Mutating a minibinder against a GreA/GreB family elongation factor

The target is a bacterial GreA/GreB family transcription elongation factor, or possibly one domain of it.

Target sequence: MNAGPVVSTLDYARLQPLLEGPHLDAPVWRLRTLLERARRVAPRQVPPDVVTMNSRVVVRHPGDNEPETYDLCYPDADSRGLSVLSPLGAALLGAREGESVECAGGRVSRRVTVERIAYQPERERHFDR

The starting binder, 91 residues long: MKLKITLDINGKKVEVDDPEELERRLEKKGSIYLQVFVELKDFTVEVLIRVERDKDGNLIVYAGIGDEPPKIVKIIKADEEEAEVTVKYEV

A model of the two together, with the target as the first chain:
């Protein structure tokens, strides 16, 4: 039923340097786990309903009246986007539109829903982003 | 080596992956990373697990709950044929 996360070969390669961080670091372990179970596909073969790096994603949080919109980003110091190393960013990468995913938060997690992908680079043929 | 990992969260026990699959992945890569969500009555917890083989052939099992830094929870000597590890958290 759940085919697991889908990650482009480009995103997969660009995420590798982030795994060089501290070996006892939950964000790094979470990302490594994601990448190990991910199905890797060429950028031009990424389904349009998959959250990829630099996607703009509309997310429904439990109990919220309105969804929140995030730009999924690499962890640059000055980025205003949602870092892929954050609990939410890691939960969203590779997820499908309409899917609910578990997002870590302290010791307990919460279930959020990918309501819509407003922008996906691959769908728009923006392969250099 | 055949390794069985069980999570015990507030008394709810969950086997982490198939022991045969864990052994296969560990032989292929030397280390594995696992993300496990355990659903309880009112909430879900995330446990991150790493198993790696050290230079002496021992298995080192790490675990961490949620955003807490992972810690070593078990070291299994290289000469053991089977091992069962239970990682327990009270939430």

The site on the target has two main parts. One is a helical stretch that displays A26, W29, T33 and E36 among the arginines R30, R32 and R37. The other runs from E102 to S109, through strand and loop. The binder meets them mainly with its third, fourth and fifth strands and nearby loops.

All structures here are computed, and so is each effect on binding, with nothing measured. Every design adds one binder mutation to the template, meaning the best design so far.

The first design makes Y33E in the binder's third strand, where tyrosine lies against target W29, R32, T33 and E36. Predicted affinity is about the same, and the template stays. Glutamate forms a salt bridge with R32 and a hydrogen bond with W29, but losses elsewhere, including the bridge from binder R25 to target E36, may cancel the benefit.

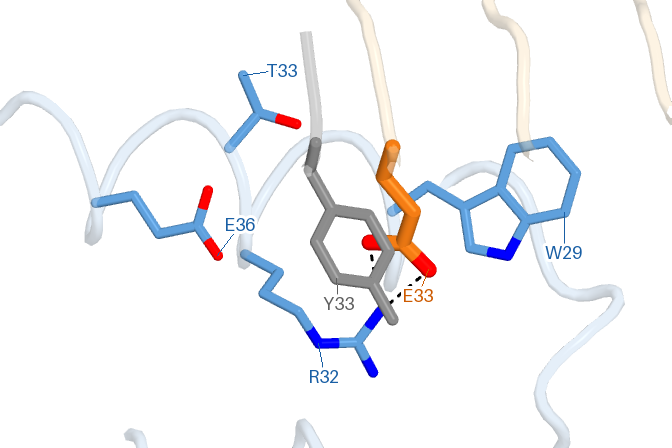
Y33E, with the old side chain gray, the new one orange, and target W29, R32, T33 and E36 blue. These views use one predicted model apiece and draw its polar contacts as dashes; the discussion ignores those that don't recur across predictions.

L34I alters the next residue, a leucine that only grazes target T33. The result is a predicted gain, and this design becomes the template. Isoleucine makes no more contact, and binder Y33 even loses some, so the interface does not explain the gain. A side chain branched at its beta carbon may simply suit the strand.

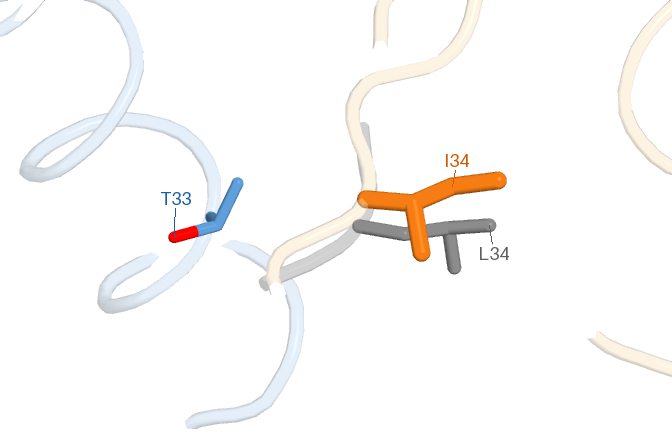
L34I beside target T33.

G64A adds a methyl group in the fifth strand, where glycine has no consistent contact with the target. This design is a better predicted binder, so the mutation joins L34I in the template. Alanine brushes target A26, and binder V91 now meets target R107. Replacing a flexible glycine plausibly steadies the sheet.

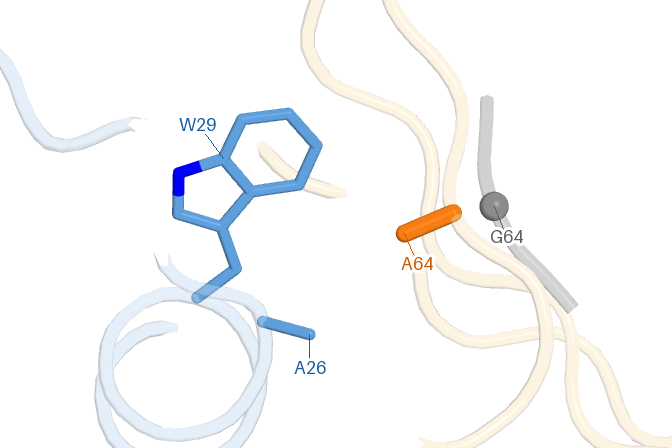
G64A near target A26 and W29.

I34V shortens the new isoleucine, which sits at the fringe of target T33. The mutation is predicted to be harmless but no improvement, and I34 stays. Valine keeps the same faint contact and is also beta-branched, consistent with a role in supporting the strand.

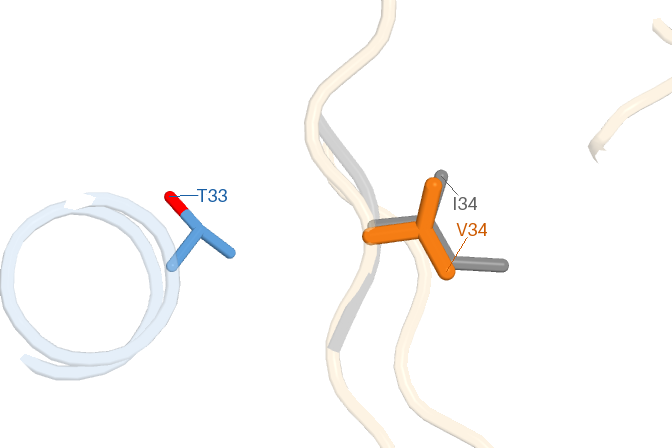
I34V beside target T33.

I34G removes that side chain near target T33 altogether. A large predicted loss follows, and the design is dropped. Contact with T33 remains marginal, so the likely cause lies within the binder, where glycine would loosen the strand and remove packing.

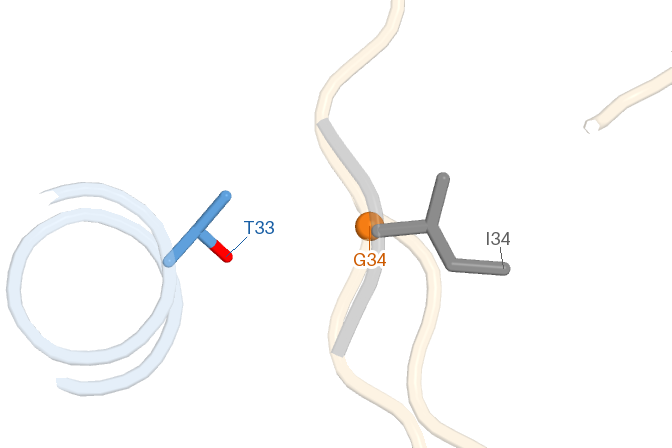
I34G beside target T33.

Q35L replaces a third-strand glutamine that rests on target T33 and hydrogen-bonds to R37. Predicted affinity is far lower, and Q35 is kept. The complex cannot be modelled reliably, leaving the new contacts unknown, but leucine's inability to accept a hydrogen bond from arginine is a plausible cause.

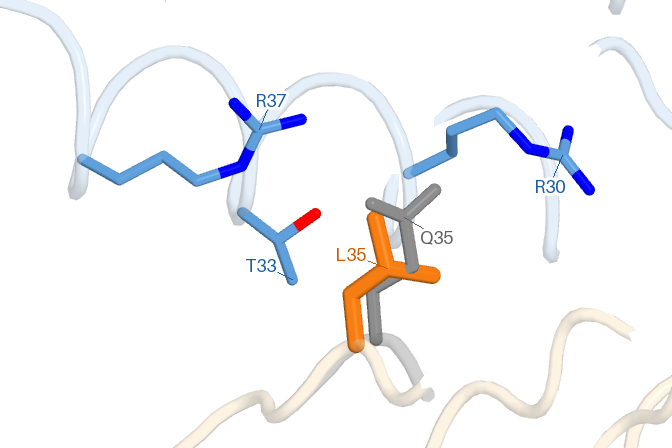
Q35L with target R30, T33 and R37.

Y33D returns to the tyrosine, which in this template touches target W29 and hydrogen-bonds to R32. The mutation is predicted to be helpful and is carried forward. Aspartate touches both residues and forms a salt bridge with R32, though it lies near the like charge of target E36. Glutamate makes that bridge too without a gain, so the shorter side chain or the changed template may account for the difference.

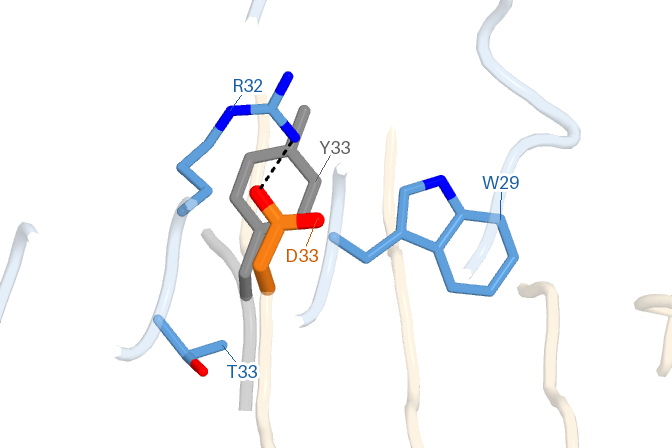
Y33D with target W29, R32 and T33.

F37A trims a third-strand phenylalanine that lies against target E102 and S109. This is a much poorer predicted binder, and it is set aside. Its position on the target is uncertain, perhaps because a methyl group cannot cover the surface that the ring does.

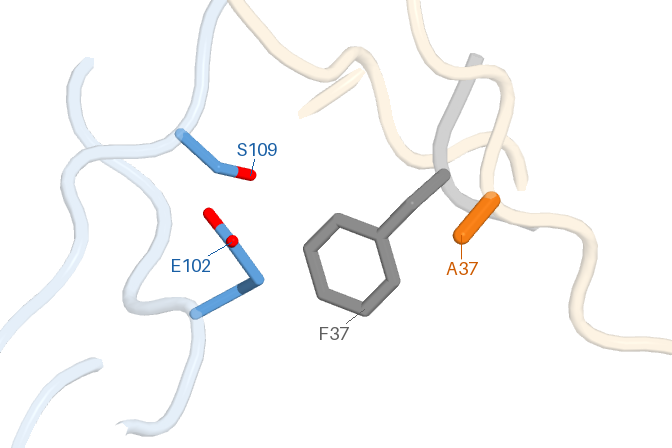
F37A facing target E102 and S109.

E46R reverses a charge in the fourth strand, where glutamate forms a salt bridge with target R30 and touches A104. The predicted loss is large, so E46 remains. No dependable binding arrangement emerges. Arginine would face another arginine, probably turning attraction into repulsion.

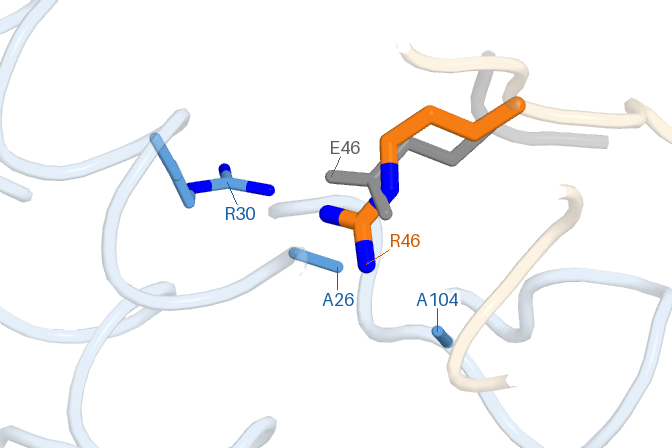
E46R with target A26, R30 and A104.

T44D changes a fourth-strand threonine whose backbone hydrogen-bonds to target S109. Predicted affinity hardly moves, and the template is unchanged. Aspartate sits near the like charge of target E102, while binder E52 gains a hydrogen bond to target H23. The bond between the two backbones survives, which may explain the tolerance.

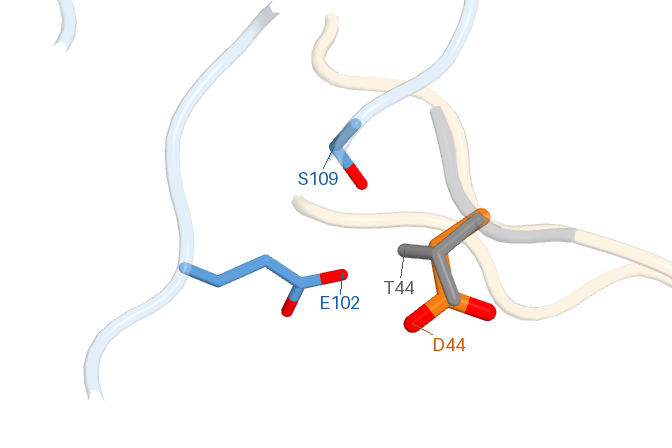
T44D alongside target E102 and S109.

R50E reverses a fourth-strand arginine that leans on target W29, close to the positive R32. The mutation is predicted to be very harmful and is discarded. Although the charges appear better matched, the binder can no longer be placed with confidence. Arginine's contact with the tryptophan ring may outweigh the repulsion, or glutamate may add too much negative charge alongside binder D33.

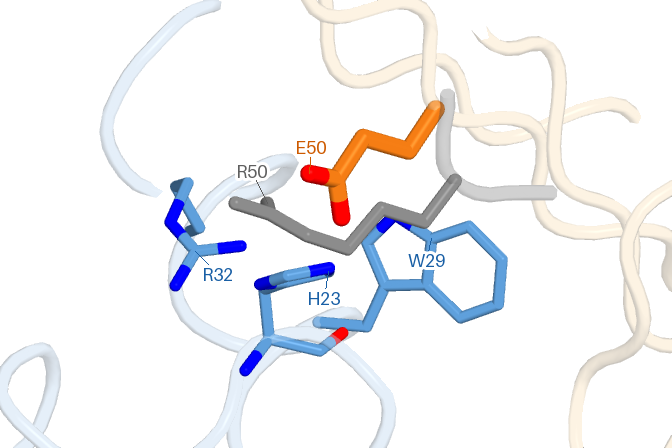
R50E with target H23, W29 and R32.

L48Y enlarges a fourth-strand leucine nestled against target A26 and R30. Predicted affinity falls sharply, and leucine stays. The modelled complex is too uncertain to read, but a bulky ring with a polar tip may not fit so close to the helix.

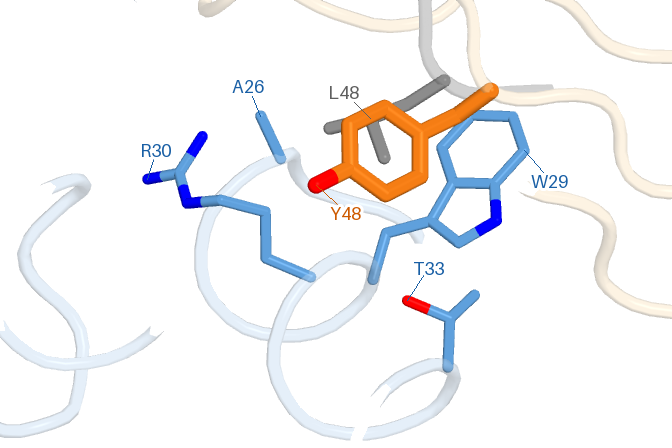
L48Y among target A26, W29, R30 and T33.

F37I puts a branched hydrophobic side chain in place of the ring on target E102 and S109. It brings a large predicted loss, with no trustworthy placement, and F37 is retained. Together with the alanine result, this suggests that the ring's size or flat shape matters beyond hydrophobicity.

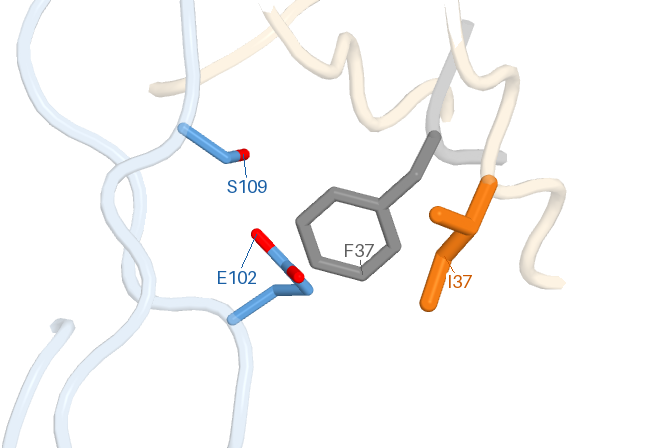
F37I facing target E102 and S109.

Y62I replaces a fifth-strand tyrosine in contact with target L24 and W29. The design is a poorer predicted binder and is not kept. Isoleucine still reaches both residues and other contacts appear, so the contacts give no clear reason. An aromatic ring may fit this patch more closely.

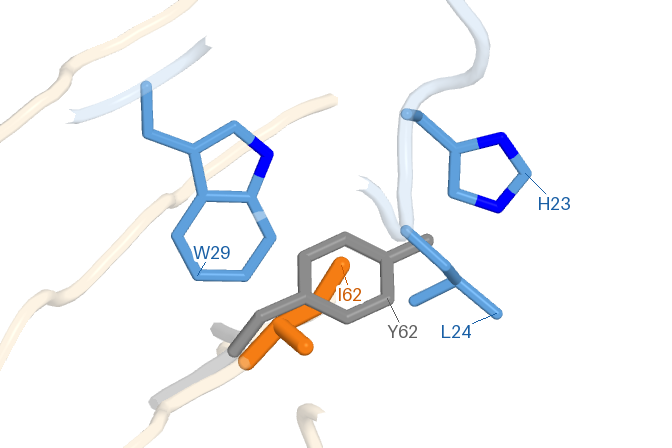
Y62I with target H23, L24 and W29.

T44Y places a large ring where threonine pairs its backbone with target S109. There is no clear predicted gain or loss, so T44 stays. Tyrosine preserves the pairing and lies against target E102 and S109, while binder L48 loses contact with target R30, and binder Y62 with target W29. These shifts may offset one another.

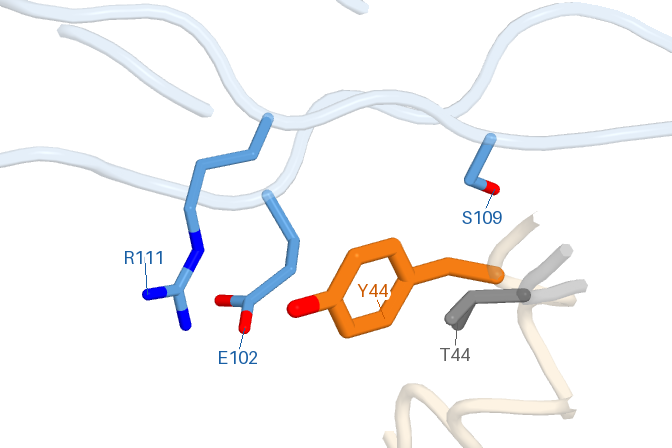
T44Y alongside target E102, S109 and R111.

D67E lengthens a binder loop aspartate that touches target G106 and hydrogen-bonds to its backbone. Predicted affinity is higher, making this the new template. Glutamate keeps the hydrogen bonds and also meets target P87 and G105. The extra methylene probably supplies useful reach at the same charge.

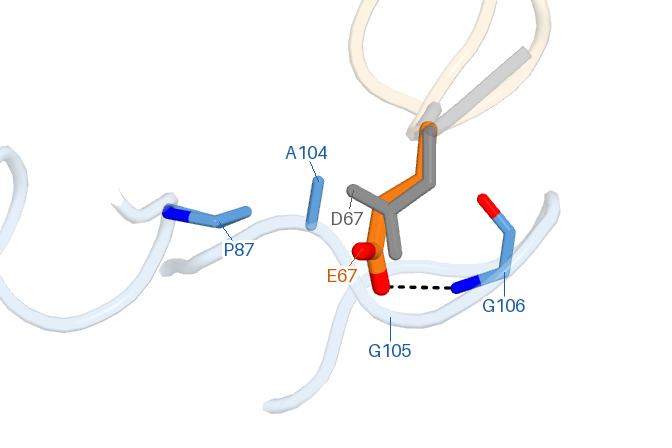
D67E with target P87, A104, G105 and G106.

E52Q neutralizes a fourth-strand glutamate that just skims target H23. The design is an equally good predicted binder and is not adopted. Glutamine finds no lasting partner, suggesting that this charge contributes little.

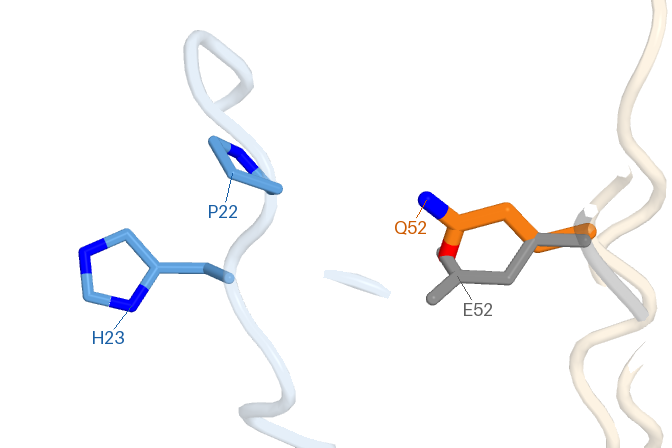
E52Q near target P22 and H23.

Y62F takes the hydroxyl off the tyrosine against target L24 and W29. The mutation is predicted to be harmless, without a gain, and the template keeps Y62. Phenylalanine holds both contacts. Given the loss with isoleucine, the ring seems to be the useful part.

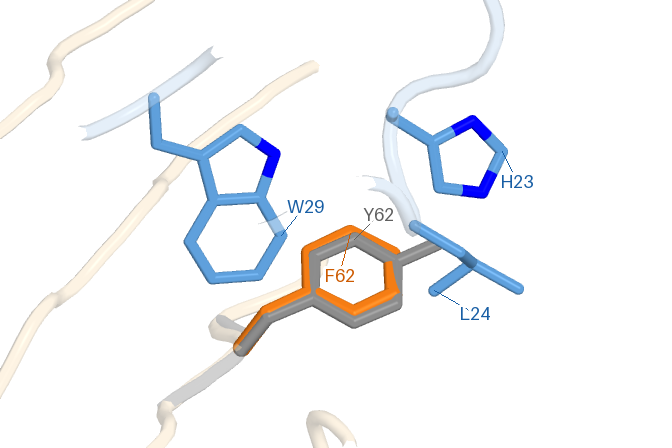
Y62F with target H23, L24 and W29.

E90A shortens a glutamate near the binder's C-terminus whose backbone hydrogen-bonds to target R107. Predicted affinity is essentially unchanged, and E90 stays. Alanine makes the same bond, so the side chain appears dispensable.

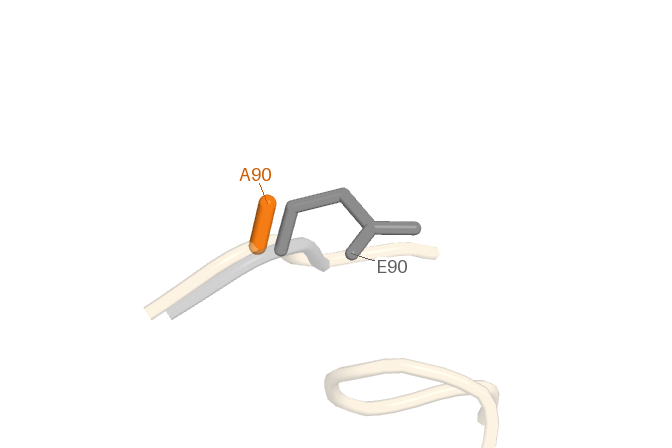
E90A, with no target residue near enough to be drawn.

The best design overall carries Y33D, L34I, G64A and D67E. It is a far better predicted binder than the start, and its interface is modelled with confidence.

Final sequence: MKLKITLDINGKKVEVDDPEELERRLEKKGSIDIQVFVELKDFTVEVLIRVERDKDGNLIVYAAIGEEPPKIVKIIKADEEEAEVTVKYEV

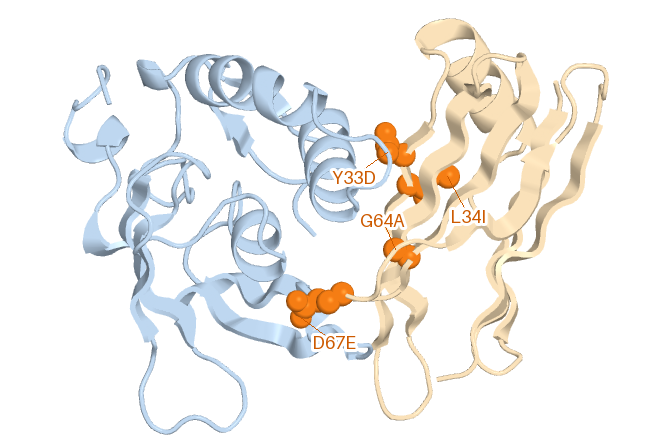
The final complex, with the target pale blue, the binder pale orange and the mutated side chains as orange spheres.

Against the target's helix, the predictions favor a polar partner for each arginine: binder E46 for target R30, D33 for R32, and Q35 for R37. They also favor leucine at binder position 48, with arginine at 50 and an aromatic ring at 62 against target W29. On the strand and loop side, they favor phenylalanine at 37 against target E102, glutamate at 67 reaching target P87, G105 and G106, and backbone pairing between position 44 and target S109. The binder's sheet does best with a beta-branched residue at 34 and alanine at 64, while positions 44, 52 and 90 tolerate the substitutions tried.

The predictions argue against glycine at 34 or 64, charge reversal at 46 or 50, leucine at 35, tyrosine at 48, and removing the ring at 37 or 62.